# Tuning a minibinder against a biotin attachment protein

The target was a biotin attachment protein from Pseudomonadota, or possibly one domain of it.

Target sequence: MAKLKVLLPQFGMGMQDGEIVRWLKSVGDTVADGEPLVEIEAAKTTVEVPSPAAGTLIEIVADEGDTVDVRAHIATIEV

Starting binder sequence: EMSDEEFFEEIYRDFYEENGGSLSPDERAALFASMRLYARFDGMDEARFIRLFRRIAEKYARLRSQ

The predicted pose of the binder on its target:
Amino acid sequence: MAKLKVLLPQFGMGMQDGEIVRWLKSVGDTVADGEPLVEIEAAKTTVEVPSPAAGTLIEIVADEGDTVDVRAHIATIEV
Amino acid sequence: EMSDEEFFEEIYRDFYEENGGSLSPDERAALFASMRLYARFDGMDEARFIRLFRRIAEKYARLRSQ
């Protein structure tokens, strides 16, 4: 069983960070490849971070209301 | 400040080390798909991404055999 970090992608040119708006999944949930995990707000736009792989969401690192940097570790998927 | 190539290698290394220095075909496919996701968001050319992934994978295969 391997642990794959979910990172905040760069959704737009010049994006440096985003705010965690709402987690769409909970620790323990099974997720599909590409399934939306969390809504974030960046540059007045709300976007969804997709799961990078199918697996189980085992850790949420960034809480709702947190501002996180692009490429920061925000969750972990067990694959 | 980490270059794009260093960023992708860090993703690979973290996953590789979590698995004790070896990856099953399924684990390698999951890692490839994950890294490709971030490369696409970054706007990296697909051929360049594939070359980068192969270079990183070869590096870690060589380190294992030492």

Every structure and binding outcome described here came from computation, not from experiment.

## Helix 2 and the target's prolines

The first mutant combined A33->S and L37->M in the binder's second helix, and the predicted effect was positive. A33 had only grazed target P52, whereas serine hydrogen-bonded to that proline's backbone and to target D33. Methionine lay against target P50 and P52, as leucine had, and binder A30 and D14 gained contact with target V79 and K5, respectively. The new hydroxyl was a plausible source of the gain, though the mutations were not tested separately. This mutant became the parent sequence, the base for further changes.

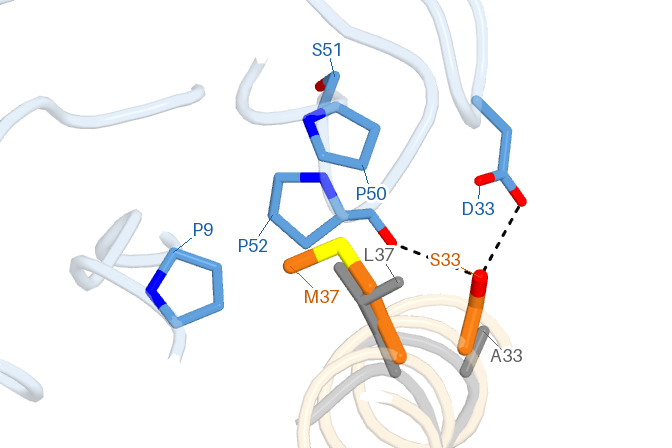
L37->M and A33->S near target P9, D33, P50, S51 and P52, with old side chains gray, new ones orange and target residues blue. Only one of the repeated predictions is pictured each time, with dashes for its possible hydrogen bonds; a bond that most other predictions lack is treated as absent in the text.

N19->Y, E27->M and Y38->F together had a strongly negative predicted effect. Binder positions 19 and 27 still touched target A2, and Y19 added a hydrogen bond to the backbone of target K3. Phenylalanine at 38 stayed against target L7 and P9 but, lacking a hydroxyl, lost the hydrogen bond to the L7 backbone. That may have been costly, as may the contacts that helix 1 gave up with target K3, K5 and V79.

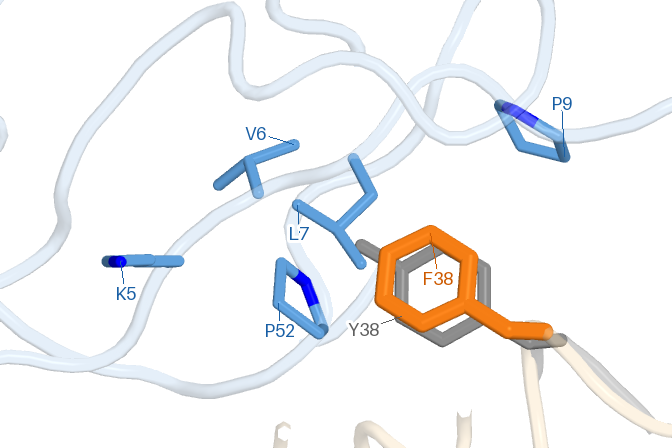
Y38->F beside target K5, V6, L7, P9 and P52.

For F15->G, N19->A and S34->Y, the predicted effect was strongly negative. Binder F15 had nestled among target A2, K3, L4 and V79; glycine merely brushed target M1, and A19 let go of A2. Y34 reached the backbone of target K5 with a hydrogen bond, but binder D14 lost its salt bridge to that lysine and I11 left target L7. Removing one ring and inserting another nearby probably unsettled helix 1.

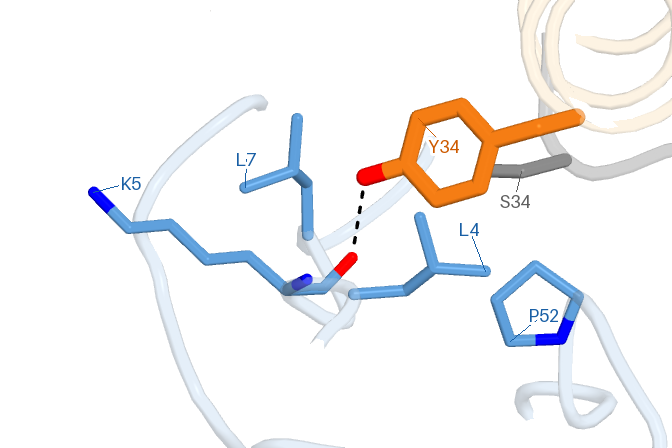
S34->Y among target L4, K5, L7 and P52.

The mutant carrying Y16->W, S34->A and E58->A was predicted to be about neutral and was not kept. Binder positions 16 and 58 had no lasting hold on the target before or after. A34 touched target L4 and P52, although the hydrogen bonds from binder positions 33 and 34 to the P52 backbone disappeared. Those bonds seemed dispensable here, perhaps because nonpolar contact compensated.

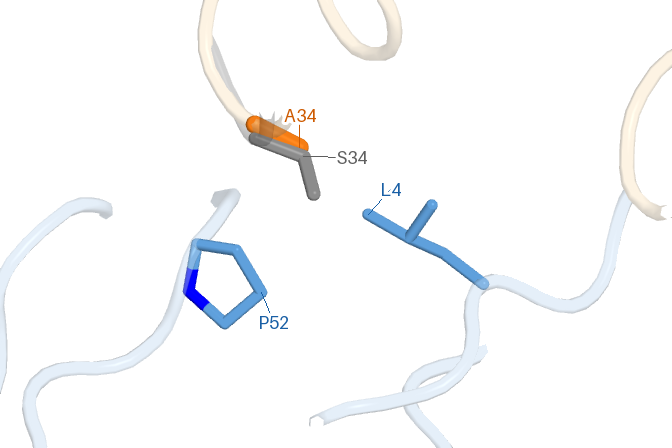
S34->A next to target L4 and P52.

Pairing Y16->W with F41->Y left the prediction essentially unchanged, so the parent sequence stayed. W16 again did not engage the target, and tyrosine at 41 covered target P9, F11 and P50 just as phenylalanine had. Aromatic faces sit well against proline rings, and this patch appeared to accept either side chain.

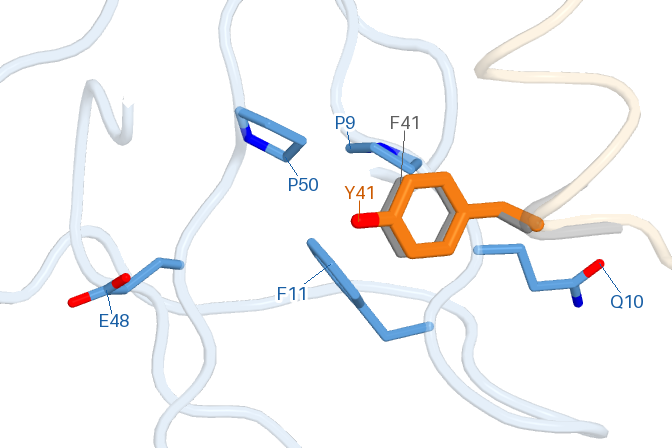
F41->Y with target P9, Q10, F11, E48 and P50.

## The charged residues around the interface

F7->L with D14->P gave a negative predicted effect. The binder's F7 ring had spanned target L7 and R71, but leucine reached only R71. Proline removed the salt bridge to target K5 and, having no backbone amide hydrogen, may also have strained helix 1. A new backbone hydrogen bond from binder M2 to target R71 was evidently too little compensation.

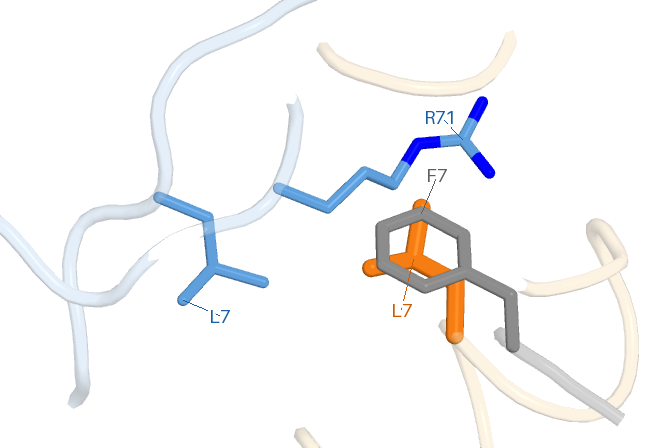
F7->L beside target L7 and R71.

The predicted effect of M2->F and M37->K was strongly negative. Binder position 2 lost only a glancing contact with target R71. K37 formed a salt bridge with target D33 and a hydrogen bond to the P52 backbone, but no longer covered P50. Binder S33 also lost its bond to P52, and Y38 its contact with target P9. A charged group was probably a poor trade for nonpolar cover over the prolines, even with a partner nearby.

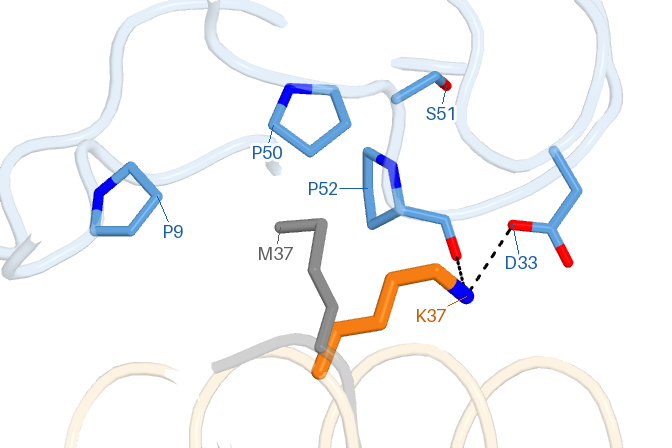
M37->K near target P9, D33, P50, S51 and P52.

D4->S and E27->D made no appreciable difference to the prediction and were not carried forward. Serine gave up the salt bridge to target R71, while the shorter aspartate at 27 only skimmed target A2 and V79, where glutamate had rested against A2. Neither original contact seemed essential, possibly because binder D42 also paired with R71 and A2 lay at an exposed chain end.

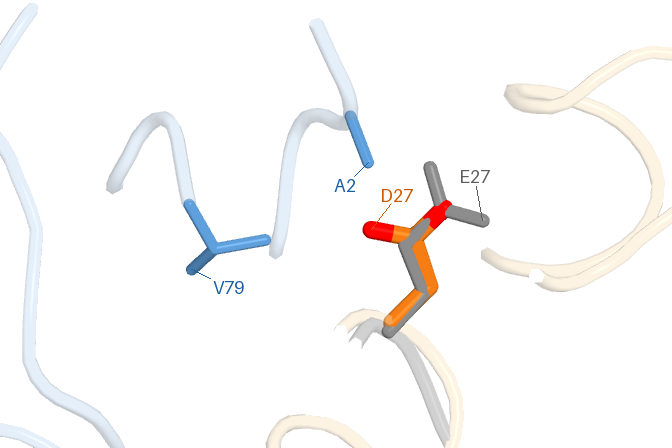
E27->D near target A2 and V79.

## Along the target's first strand

With F15->Q and N19->Q, the predicted effect was negative by a wide margin. Q19 preserved the contact with target A2. Q15 hydrogen-bonded to the backbone of target K3 but abandoned the ring's broad contact with A2, K3, L4 and V79, and binder D14 and E18 no longer leaned on target K5 and K3. The likely lesson was that a polar bond could not replace buried hydrophobic surface here.

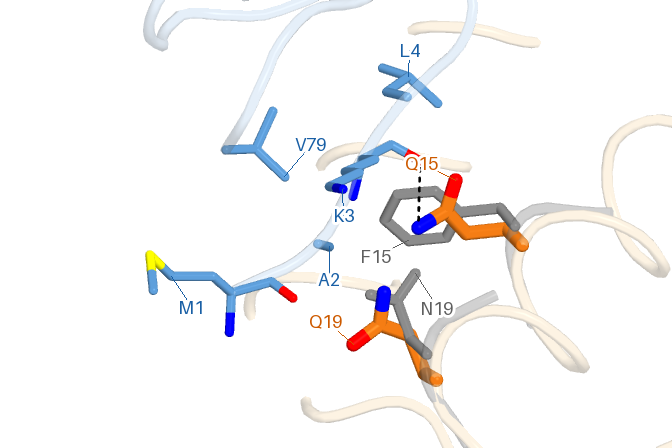
F15->Q and N19->Q alongside target M1, A2, K3, L4 and V79.

Another mutant brought together N19->Q, L31->N and Y38->R, with a strongly negative predicted effect. No reliable bound arrangement emerged, so its contacts could not be read. In the parent sequence, N19 had touched target A2, L31 had grazed L4, and Y38 had lain against L7 and P9 while bonding to the L7 backbone. Placing a flexible, charged arginine in that largely nonpolar site was one possible cause.

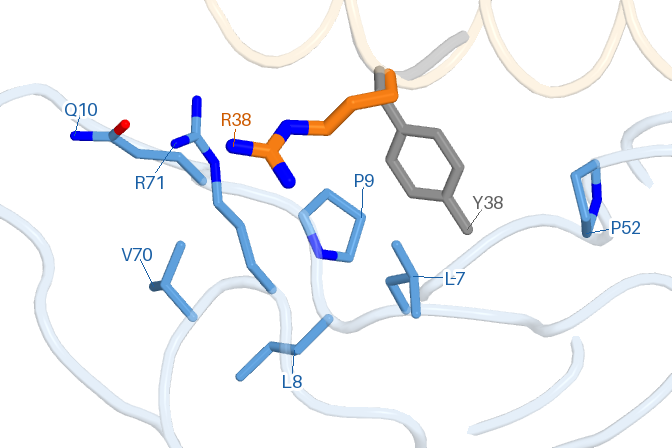
Y38->R, overlaid on the parent sequence's pose, with target L7, L8, P9, Q10, P52, V70 and R71.

F15->Y and Y38->F moved a hydroxyl from one binder ring to another, and the predicted effect was strongly negative. Y15 kept target A2, K3 and L4 but lost V79. F38 touched target L7, P9 and R71 without the backbone hydrogen bond, and binder S33 lost its bond to target D33. Both mutants containing Y38->F had fared badly, which suggested that this hydroxyl mattered, although neither isolated it.

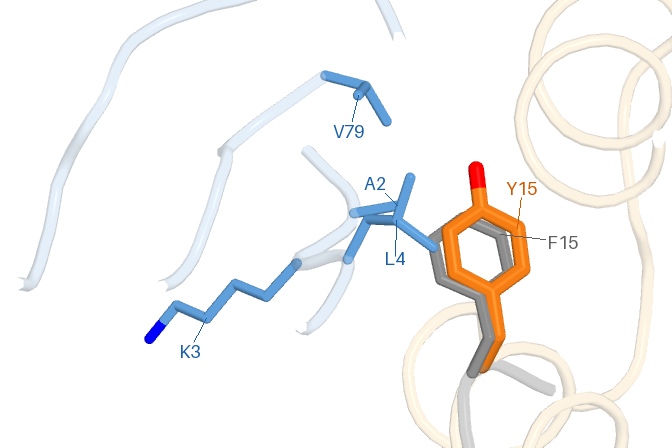
F15->Y among target A2, K3, L4 and V79.

Introducing F15->L and E18->L had a negative predicted effect. L15 still met target A2, K3 and L4 but fell short of V79, and L18 made only faint contact with K3. The setback was smaller than in the mutants with glycine or glutamine at 15, consistent with leucine partly filling the ring's role. Removing a negative charge near the target's lysines may also have contributed.

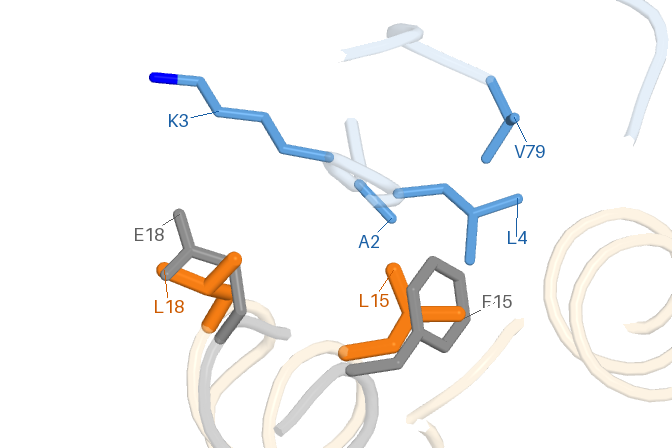
F15->L and E18->L beside target A2, K3, L4 and V79.

## The binder's outer surface and the patch at target F11

S22->R, D26->R and R64->A produced a positive predicted effect, and all three entered the parent sequence. None of these positions held a steady contact with the target on either side of this comparison, and the only other change was looser contact between binder D14 and target K5. The contacts therefore did not explain the gain. The binder's net charge became more positive, but any benefit from that remained conjecture.

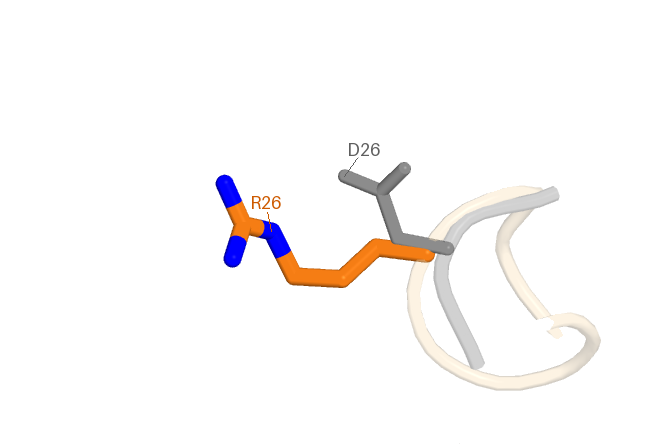
D26->R, with no target residue near enough to be drawn.

When F7->D was combined with F41->M, the predicted effect was negative. Aspartate formed a salt bridge with target R71, but binder D4 lost its own, and the ring's contact with target L7 vanished. M41 still lay over target P9, F11 and P50, while binder E18 slipped off target K3. The mutant seemed to have exchanged one salt bridge for another while sacrificing aromatic surface.

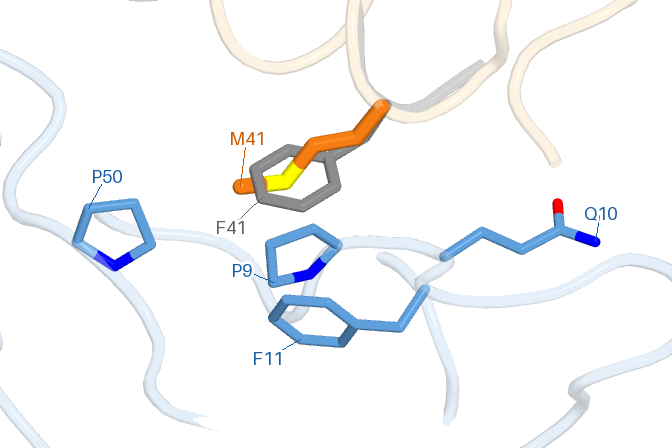
F41->M against target P9, Q10, F11 and P50.

The combination of F8->L and F41->Y had a positive predicted effect and became the parent sequence. Binder position 8 made no stable target contact with either side chain, and Y41 retained target P9, F11 and P50, so the contacts offered no explanation. F41->Y had earlier been neutral alongside Y16->W. The difference could have come from L8 altering the binder's own packing, or from the changed sequence around the tyrosine.

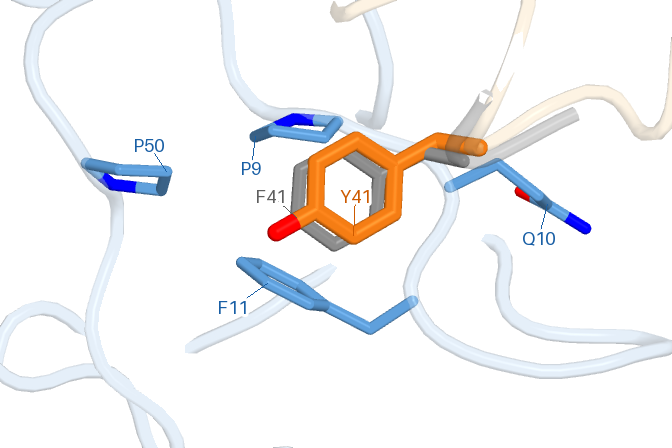
F41->Y next to target P9, Q10, F11 and P50.

## Where both helices meet target L7 and P9

F7->L, S34->A and Y38->D were strongly negative in their predicted effect. The binder could not be placed on the target with confidence. Its F7 and Y38 had both rested on target L7, and S34 had contacted L4 and P52. Since S34->A had been tolerated in an earlier mutant, suspicion fell on the loss of the rings, especially with a short, charged aspartate facing a nonpolar surface.

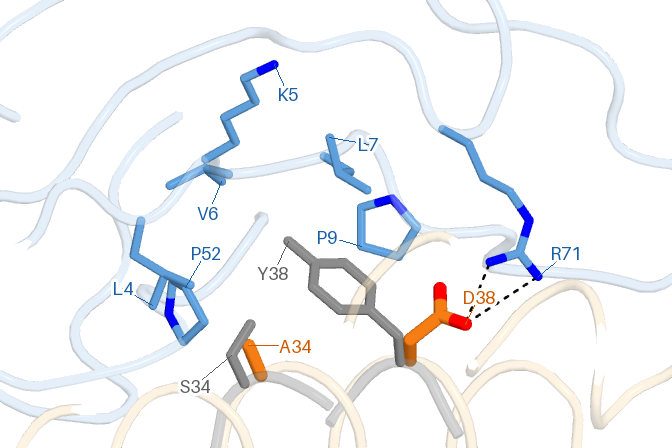
Y38->D and S34->A with target L4, K5, V6, L7, P9, P52 and R71.

The mutant with F7->Y, E18->R and M37->R showed a large negative predicted effect. Y7 preserved the contacts with target L7 and R71, but R18, replacing a glutamate that had touched target K3, brought positive charge close to K5. R37 paired with target D33 and kept P50 while leaving P52, whose backbone bonds to binder S33 and S34 also broke. Both charge repulsion and disruption around P52 could have contributed.

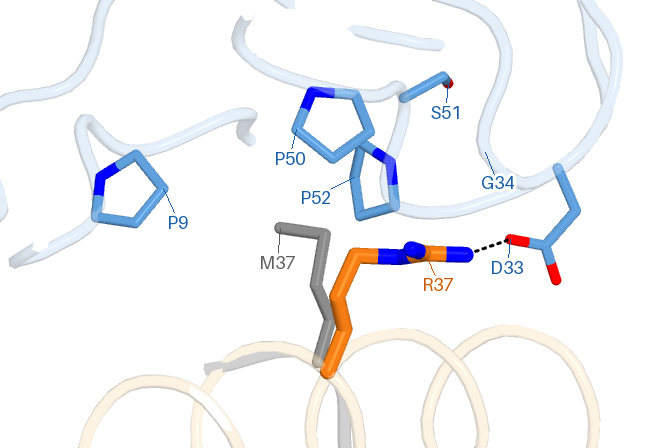
M37->R near target P9, D33, G34, P50, S51 and P52.

After F15->Q, N19->S and Y38->V, the predicted effect was strongly negative, and the modelled complex was too uncertain to interpret. The mutations removed the ring that had covered target L4 and V79, shortened the side chain beside target A2, and eliminated the hydroxyl that had bonded to target L7. Both helices had probably lost their main footing on the first strand.

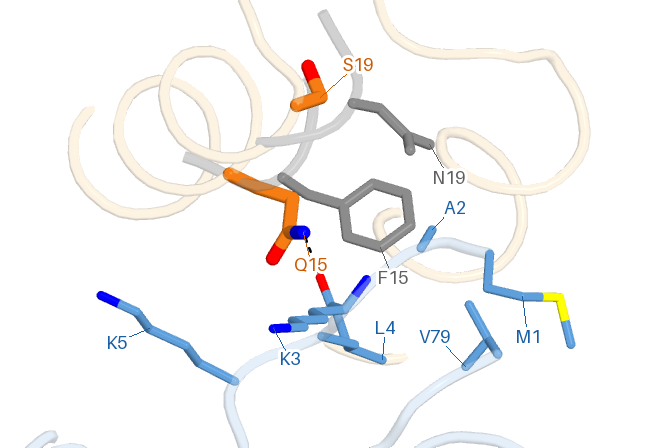
F15->Q and N19->S beside target M1, A2, K3, L4, K5 and V79.

F7->M together with Y41->Q had a strongly negative predicted effect. Methionine kept target R71 but lost L7, and glutamine kept target P9 and F11 but lost P50. Each flexible side chain covered only part of what the ring had spanned, suggesting that broad, flat groups suited these sites better.

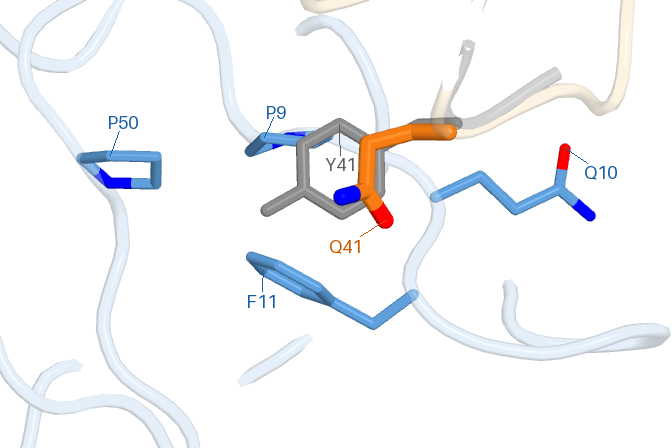
Y41->Q with target P9, Q10, F11 and P50.

## The whole interface

The best design carried F8->L, S22->R, D26->R, A33->S, L37->M, F41->Y and R64->A. Its predicted binding was far better than that of the starting binder, and its interface was modelled with confidence. In this complex, binder R26 hydrogen-bonded to the backbone of target V79, a contact that had not been steady when the mutation was introduced.

Final binder sequence: EMSDEEFLEEIYRDFYEENGGRLSPRERAALFSSMRMYARYDGMDEARFIRLFRRIAEKYARLASQ

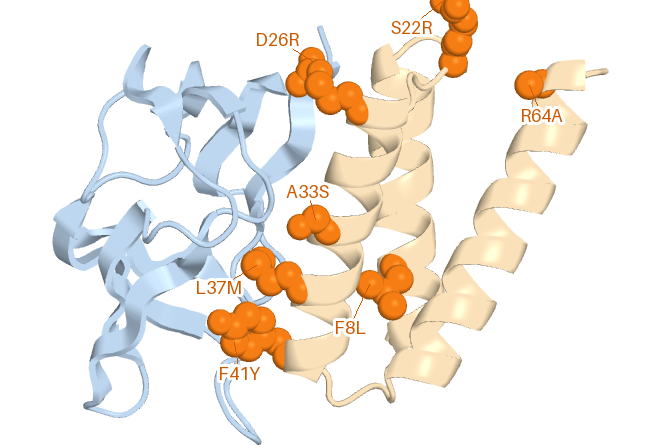
The final complex, with the target pale blue, the binder pale orange and side chains that differ from the start shown as orange spheres.

Because every mutant carried several mutations, the preferences of individual positions were inferences. The predictions most consistently favored binder F15 against target A2, K3, L4 and V79, and binder Y38 against target L7 and P9, with its hydrogen bond to the L7 backbone. Every mutant that changed either residue did worse, even when the replacement was aromatic.

Around these, the predictions favored phenylalanine at binder position 7 to span target L7 and R71, and tyrosine or phenylalanine at 41 over target P9, F11 and P50. Near target P50 and P52, they preferred a nonpolar residue such as methionine at 37, with small residues such as serine at 33 and 34. Acidic residues at binder positions 14 and 18 suited the target's K5 and K3, while positions 4, 16 and 58 appeared tolerant.

The changes to avoid were small or polar replacements for the interface rings, charged residues at binder positions 37 and 38, proline within helix 1, and positive charge beside target K5. Overall, the predictions favored keeping the target's nonpolar patches covered, and adding hydrogen bonds or salt bridges only where that cover stayed intact.